# Antibody substitutions against a YD repeat-containing protein

The target was a YD repeat-containing protein from Eubacteriales.

Target sequence: MKLIGYREANFRPDNGKGEEIKGYMIYLGNEIDPRRGGGMEAERQYLTQSKIDREGISLPELCGKDVNVYYNRYGKIASIRPMDD

Starting antibody Fv: VH: EVQLVESGGDLVKPGGSLKLSCAASGFTFKDSVMSWVRQTPDKRLEWVATINNVGSEAYYPDTVKGRFTISRDNAKNTLYLQMSSLKSEDTAMYYCTRTANYVIEPNYGMDYWGQGTSVTVSS VL: NIMMTQSPSSLAVSAGEKVTMNCKSSQSLLDDDGYGNYLAWYQQKPGQSPKLLIYWASTRDSGVPDRFTGSGSGTDFTLTISSVQTEDLAVYYCHQGLNDDDDTFGGGTKLEIK

Computed backbone of the complex, before any changes:
């Protein structure tokens, strides 16, 4: 899985009534089987700044590289690491 | 409209096996985290299993670990629960549930439940 | 596993009255991932499947009436119905899902209408 890109994305939950959550939208890709199609299958995921800080994630360092993505049971990213680490 | 329809519940003897199915429609099944939750005769709710959207990770409580296997077929929009070594304590109504996987605004909770399928383990 | 204790086990009220029910966890449900408390409330009407009312302790699910309010943080949580309607006859369950391999429901609070 490749980290294609990331951008700052802040929002307020509960129809704008909650405290602001800061984080990043991240874009991930997997190669599509060339026998069935071409290019990459894309996925969007959200990472809070709190989770980035806790897990020691460096989005600038990982961007453009192959990564291992680990999900929790809610389908959210638990961790993201360089593939060769 | 989201629909979850369970089937395969039956009366079985202790030590027996049973496979439950859940047919899903009205949403992108391959993008959702799916779970099984059971309700025992005393009306307690117990989590049984969860599987991620691609089917690569599954989670179980110790009470069923090693006896139950959750699986999914994303091409058929179907969730499964293979039960083996059944005990009387496994007697319950079994619900198929969805956890919505919103990208930006996180959702926590099982926002859709099927009608359930009844499993009775009795000698 | 995190234990969930609900109180009272049952109560009966007249339509239009305010109802409060409690849920306590044996450990804090507040996570440092920036989202909040991993606590939900479910309603189960007679003969029906459970229905999600509230998640993140205080966020109403889509279509849930304003009379339902979730509150609390950490280990102590409350569901309040500001003016009970006859269709609110149900058992109410709290639920925690903080850790991947641990998911527990409270024993339920049965609400009856006099």
């Amino acid at each position: 899985m490749k980290l294609i890109g990331y951008r700052e994305a802040n929002f307020r939950p509960d129809n704008g009534k909650g405290e602001e959550i800061k984080g990043y939208m991240i874009y991930l890709g997997n190669e599509i089987d060339p026998r069935r199609g071409g290019g990459m299958e894309a996925e969007r995921q959200y990472l809070t700044q709190s989770k980035i800080d806790r897990e020691g994630i460096s989005l600038p360092e990982l961007c453009g590289k192959d990564v291992n993505v680990y999900y929790n049971r809610y389908g959210k990213i638990a961790s993201i690491r360089p593939m060769d680490d | 409209e989201v629909q979850l329809v369970e089937s395969g519940g039956d009366l079985v003897k202790p030590g027996g096996s049973l496979k439950l199915s859940c047919a899903a429609s009205g949403f992108t099944f391959k993008d959702s985290v799916m779970s099984w939750v059971r309700q025992t005769p005393d009306k307690r709710l117990e989590w049984v299993a969860t599987i991620n959207n691609v089917g690569s990770e599954a989670y179980y409580p110790d009470t069923v670990k090693g006896r139950f296997t959750i699986s999914r077929d994303n091409a058929k929009n179907t969730l499964y629960l293979q039960m083996s070594s059944l005990k009387s304590e496994d007697t319950a109504m079994y619900y198929c549930t969805r956890t919505a996987n919103y990208v930006i605004e996180p959702n926590y909770g099982m926002d859709y439940w099927g009608q359930g399928t009844s499993v009775t383990v009795s000698s | 596993n995190i234990m969930m204790t609900q109180s009272p086990s049952s109560l009966a009220v007249s339509a239009g009255e305010k109802v409060t029910m409690n849920c306590k966890s044996s450990q804090s449900l507040l996570d440092d991932d920036g989202y909040g408390n991993y606590l939900a409330w479910y309603q189960q009407k007679p003969g029906q499947s459970p229905k999600l009312l509230i998640y993140w302790a205080s966020t109403r699910d889509s279509g849930v009436p304003d009379r339902f309010t979730g509150s609390g943080s950490g280990t102590d949580f409350t569901l309040t119905i500001s003016s009970v309607q006859t269709e609110d006859l149900a058992v109410y369950y709290c639920h925690q899902g903080l850790n991947d391999d641990d998911d527990t429901f409270g024993g339920g609070t049965k609400l009856e209408i006099k």

All structures and binding changes here are a computational model's predictions, not experimental observations.

## Around target Tyr74, Lys76 and Arg73

The first variant was HC p.Val33Gln + LC p.Asp32Ser (HC and LC are the antibody's heavy and light chains, each numbered sequentially), and the predicted verdict was destabilizing for binding. HC Val33 had rested against target Tyr74, while LC Asp32 had formed a salt bridge with target Arg54. The variant gave no reliable pose. Losing either the nonpolar contact or the charge pair could have been responsible.

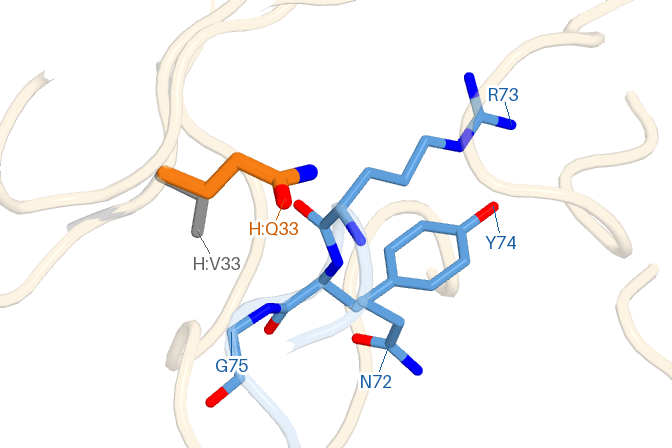
HC p.Val33Gln laid onto the earlier pose near target Asn72, Arg73, Tyr74 and Gly75, with the old side chain gray, the new one orange and target residues blue. Throughout, dashed lines are the polar contacts of just the one model drawn; the description keeps to bonds found in a majority of the models.

In the HC p.Tyr102Asp variant, the modelled interaction with the target was strengthened, making it the current lead. Both residues hydrogen-bonded to target Lys76 through their backbone, so the contacts did not explain the gain. A negative charge near that lysine may have helped.

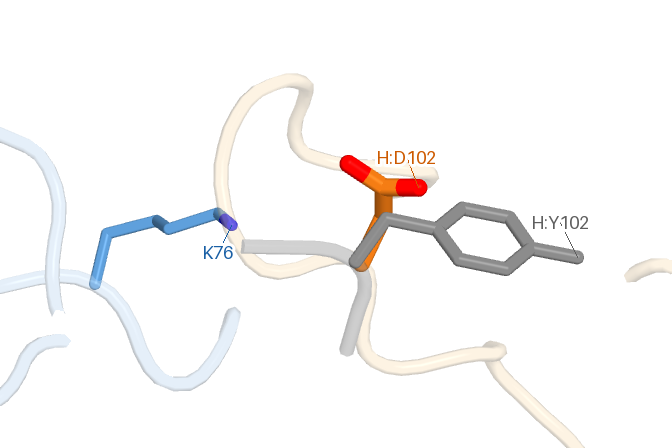
HC p.Tyr102Asp beside target Lys76.

As for LC p.Asp100Ser, the antibody was predicted to bind worse than the current lead. The aspartate had touched target Asn72 and hydrogen-bonded to the backbone of target Arg73. The serine variant could not be placed with confidence; its shorter, neutral side chain may have been unable to keep that bond.

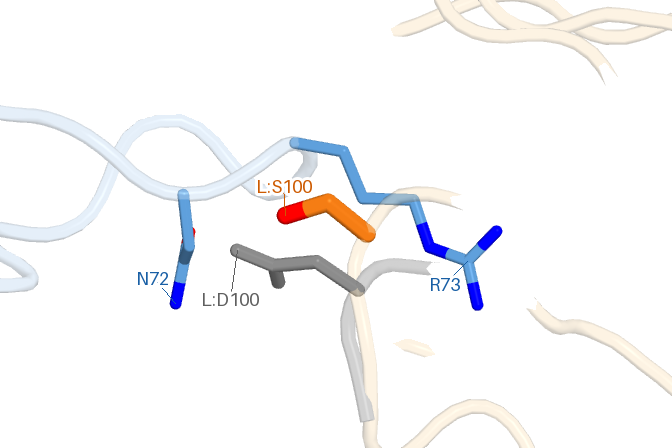
LC p.Asp100Ser beside target Asn72 and Arg73.

## CDR-H3 near target Met25 and Phe11

For HC p.Val103Ile + HC p.Glu105Tyr, the computed verdict was stabilizing for binding, and both substitutions were carried forward. HC Ile103 kept valine's contacts with target Met25 and Arg44 and added Gln45, but lost a backbone hydrogen bond to target Lys76. HC Glu105 had lain against target Phe11, whereas the tyrosine only grazed target Arg12, Pro13, Ile21 and Lys76.

Elsewhere, HC Asn101, Pro106 and Asn107 gained contacts with target Tyr74 as HC Tyr108 lost its own. HC Ile104 left target Met25, and LC Asp31 lost its salt bridge to target Arg54. Larger, less polar side chains plausibly suited this partly hydrophobic surface, but neither substitution could be credited alone.

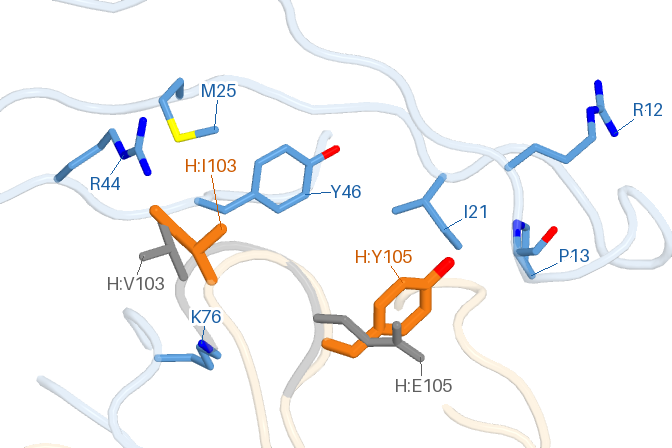
HC p.Val103Ile + HC p.Glu105Tyr among target Arg12, Pro13, Ile21, Met25, Arg44, Tyr46 and Lys76.

## CDR-L1 and the heavy-chain loops

In the LC p.Asp33Ser variant, the predicted interaction was weakened. The aspartate had hydrogen-bonded to target Thr48 and formed salt bridges with target Lys51 and Arg54. Serine offered only a backbone hydrogen bond to that threonine and contact with the lysine. LC Asp32 picked up a bridge to target Arg54, while HC Asn101 lost its bond to the backbone of target Tyr74. Removing an acid from this basic helix's surroundings was the likely cost.

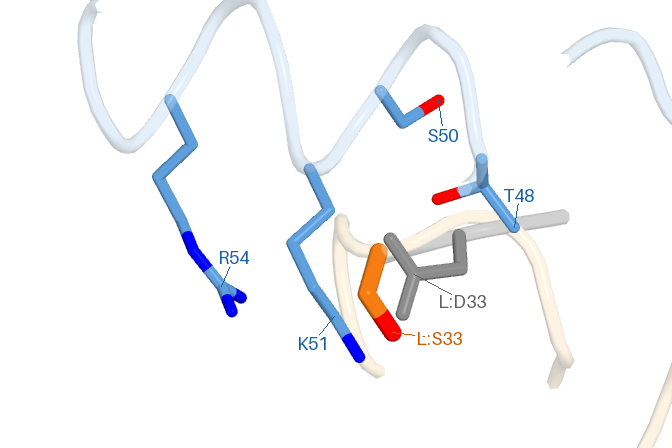
LC p.Asp33Ser near target Thr48, Ser50, Lys51 and Arg54.

With HC p.Ser56Asp + LC p.Asp33Ser, the antibody ended up binding worse than the current lead in the model. LC Ser33 again gave up both salt bridges, with LC Asp32 taking over target Arg54. HC position 56 made no lasting contact as either residue, and HC Val33, Tyr59 and Asn101 each lost a contact. The added acid did not rescue the serine.

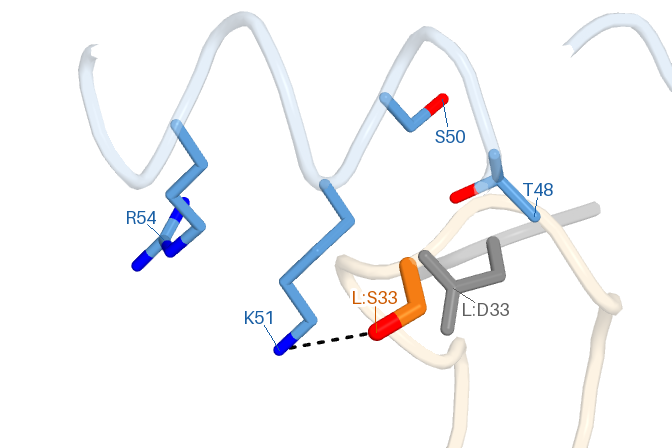
LC p.Asp33Ser in the paired variant, with target Thr48, Ser50, Lys51 and Arg54.

The change HC p.Asn107Lys + LC p.Asp33Ser was computed to stabilize binding and became the current lead. HC Asn107 had touched and hydrogen-bonded to target Tyr74, but the lysine found no consistent partner. LC Ser33 made just a backbone bond to target Thr48.

The pose shifted, bringing HC Ile104 onto target Met25, HC Tyr105 onto target Phe11 and HC Tyr108 into a hydrogen bond with target Asn72. HC Thr50, Tyr59 and Asn101 each lost a contact. Since the serine alone had been unfavorable, the lysine probably made the difference, perhaps indirectly by reseating CDR-H3.

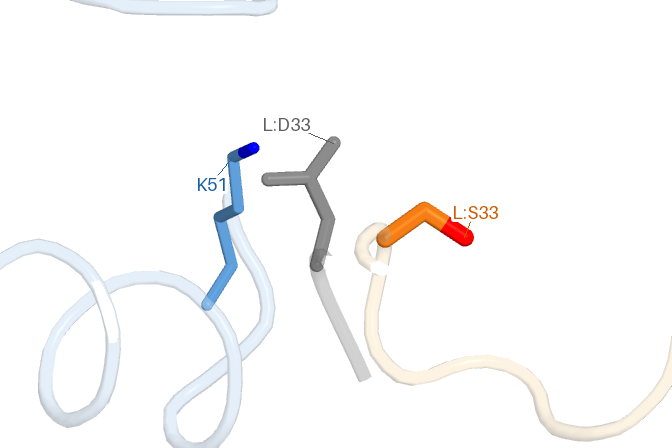
LC p.Asp33Ser near target Lys51, with the old binder laid onto the new pose.

In the HC p.Ala58Ser + LC p.Tyr38Asn variant, the predicted interaction was strengthened, and both substitutions were kept. Neither position held a persistent contact with the target before or after, so the contacts revealed neither the cause nor which substitution mattered.

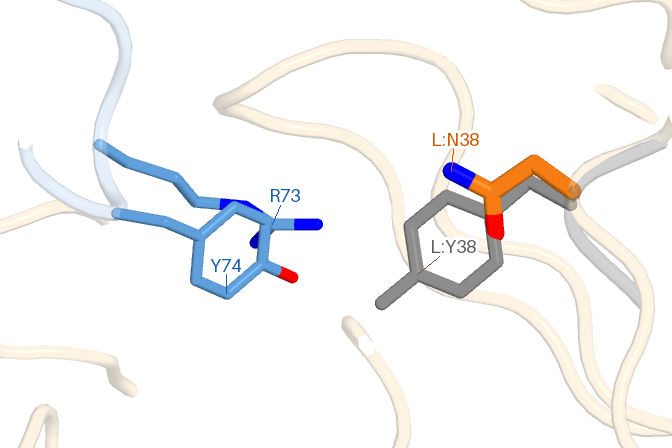
LC p.Tyr38Asn with target Arg73 and Tyr74.

## CDR-H2

For HC p.Ser56Asp alone, the computed verdict was strongly destabilizing for binding. The serine had made no regular contact with the target, and the aspartate variant yielded no trustworthy pose. An effect on loop shape or local charge was possible, but no contact accounted for it.

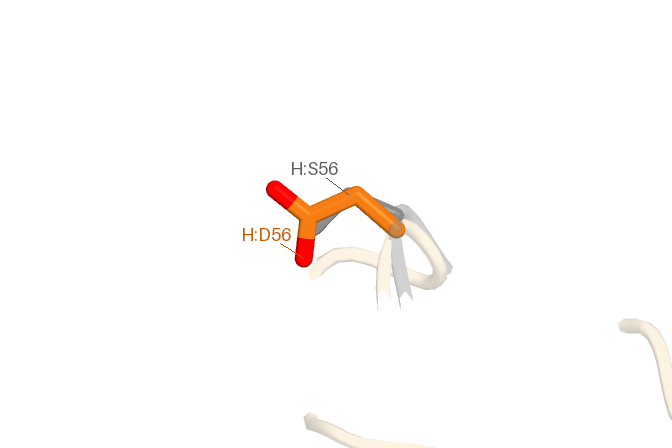
HC p.Ser56Asp laid onto the earlier pose, with no target residue close enough to draw.

In the HC p.Ser56Asp + HC p.Glu57Arg variant, the modelled interaction was greatly weakened. Neither position engaged the target steadily in either form. However, HC Ile103 lost contact with target Gln45, HC Tyr108 with target Lys76 and LC Tyr35 with target Tyr46, suggesting an indirect disturbance.

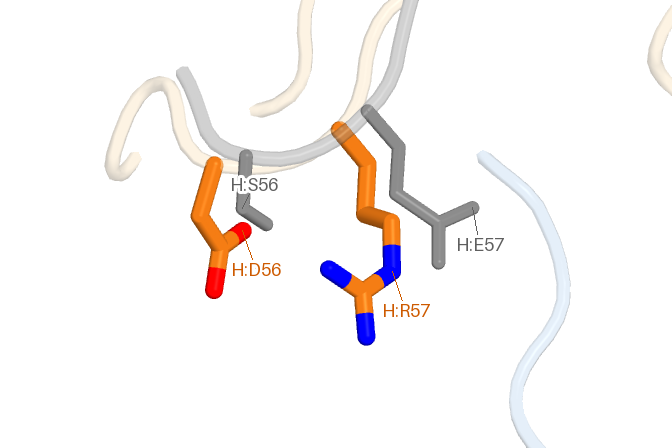
HC p.Ser56Asp + HC p.Glu57Arg, with no target residue within drawing range.

As for HC p.Glu57Arg alone, the antibody was expected to bind about as well as before, and the current lead stood. Neither side chain had a stable target partner. Tolerance of this charge reversal pointed to HC Asp56 as the problem in the preceding pair.

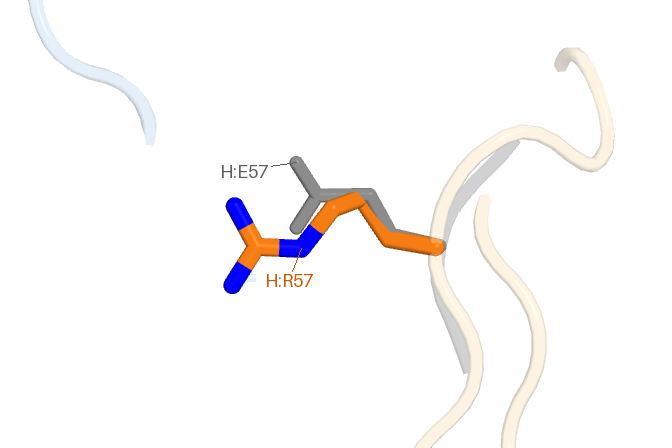
HC p.Glu57Arg, with no target residue near enough to show.

## The aromatic contacts of CDR-H3 and CDR-L1

The change HC p.Tyr108Phe + LC p.Ser33Glu was predicted to be strongly destabilizing for binding. HC Tyr108 had hydrogen-bonded to target Asn72, bonded through its backbone to target Tyr74, and nestled against target Tyr74 and Lys76. Phenylalanine, lacking the hydroxyl, merely brushed target Tyr74.

LC Glu33 replaced serine's backbone bond to target Thr48 with a side-chain bond and gained a salt bridge to target Lys51, but LC Asp32 lost its bridge to that lysine. HC Trp47 and Thr50 gained contacts with target Arg73, while HC Tyr105 left target Ile21. The missing hydroxyl was a plausible cause, though it was not isolated.

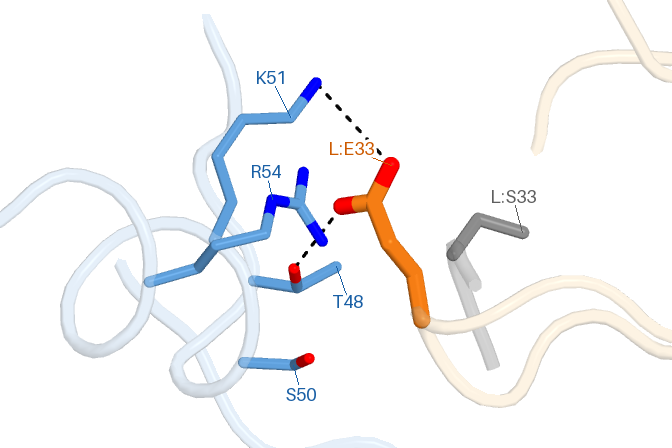
LC p.Ser33Glu near target Thr48, Ser50, Lys51 and Arg54, with the old binder laid onto the new pose.

In the HC p.Glu57Gln + HC p.Tyr105Glu variant, the computed interaction was much weaker. HC position 57 still made no lasting contact. HC Tyr105 had covered target Phe11, Pro13 and Ile21, whereas glutamate reached only the first two. LC Arg60 also lost its backbone bond to target Asp14, although LC Tyr35 and HC Ile103 gained contacts. Because HC position 57 had tolerated arginine, placing a charge on the nonpolar patch seemed the likelier cause.

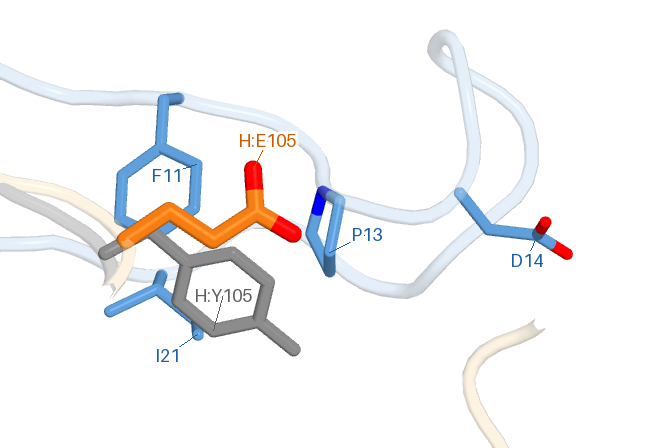
HC p.Tyr105Glu beside target Phe11, Pro13, Asp14 and Ile21.

With HC p.Pro106Phe + HC p.Tyr108Phe, predicted binding ended up far worse. HC Phe106 kept proline's contact with target Lys76 and added target Tyr74, but HC Phe108 again lost the tyrosine's hydrogen bonds and only skimmed target Tyr74. Light-chain contacts also rearranged, with LC Tyr35 moving from target Tyr46 to Ile21. This added suspicion to the missing hydroxyl, though losing proline's rigidity could have contributed.

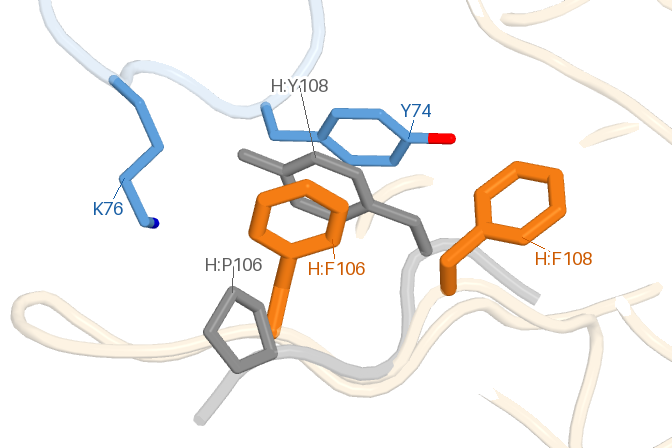
HC p.Pro106Phe + HC p.Tyr108Phe near target Tyr74 and Lys76, with the old binder laid onto the new pose.

For HC p.Ile104Val + LC p.Tyr35His, the modelled verdict was strongly destabilizing for binding. HC Ile104 had sat against target Phe11, Met25 and Tyr46, and LC Tyr35 against target Tyr46 and Thr48. No dependable pose emerged. Both replacements were smaller, so either may have left this surface poorly covered.

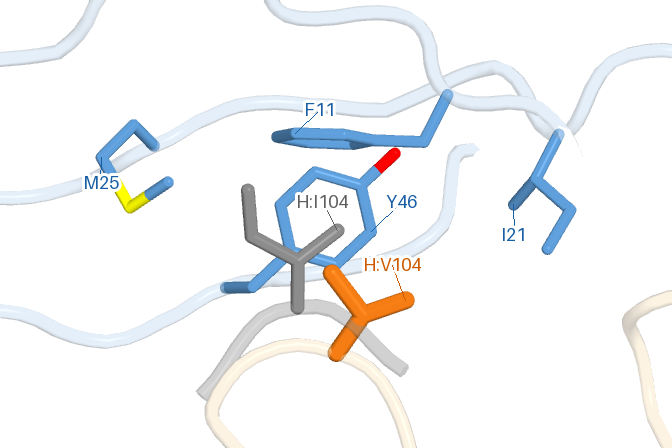
HC p.Ile104Val with target Phe11, Ile21, Met25 and Tyr46.

## The whole interface

The best design combined HC p.Ala58Ser + p.Tyr102Asp + p.Val103Ile + p.Glu105Tyr + p.Asn107Lys with LC p.Asp33Ser + p.Tyr38Asn. It was predicted to bind far better than the starting antibody, with a confidently modelled interface.

Final sequence: VH: EVQLVESGGDLVKPGGSLKLSCAASGFTFKDSVMSWVRQTPDKRLEWVATINNVGSESYYPDTVKGRFTISRDNAKNTLYLQMSSLKSEDTAMYYCTRTANDIIYPKYGMDYWGQGTSVTVSS VL: NIMMTQSPSSLAVSAGEKVTMNCKSSQSLLDDSGYGNNLAWYQQKPGQSPKLLIYWASTRDSGVPDRFTGSGSGTDFTLTISSVQTEDLAVYYCHQGLNDDDDTFGGGTKLEIK

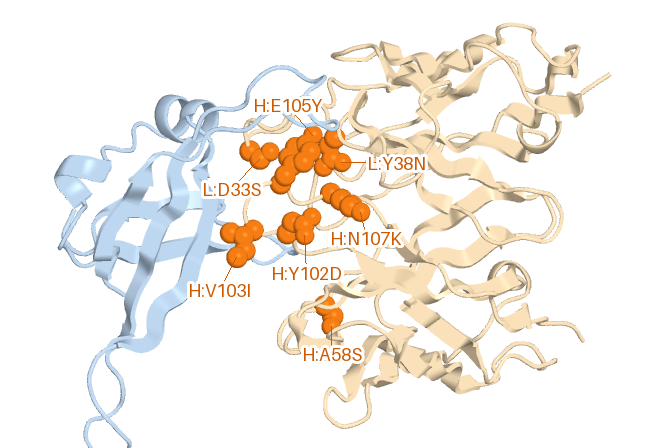
The final complex, with the target pale blue, the binder pale orange and side chains that differ from the start as orange spheres.

The predictions favored a hydrophobic CDR-H3 stretch, with HC Ile103, Ile104 and Tyr105 covering target Phe11, Pro13, Ile21, Met25 and Tyr46. They also favored aspartate at HC 102 near target Lys76, lysine at HC 107 alongside LC Ser33, and apparently a hydrogen-bonding tyrosine at HC 108 for target Asn72. Around this core, HC Val33 met target Tyr74 and LC Tyr35 met target Tyr46. Acids complemented the target's basic residues: LC Asp100 and Asp103 at Arg73, LC Asp32 at Lys51 and LC Asp66 at Lys17.

The predictions disfavored aspartate at HC 56, serine at LC 100, and serine at LC 33 without HC Lys107. On evidence from paired substitutions only, they also argued against phenylalanine at HC 108, glutamate at HC 105, and shrinking HC Ile104 and LC Tyr35 together.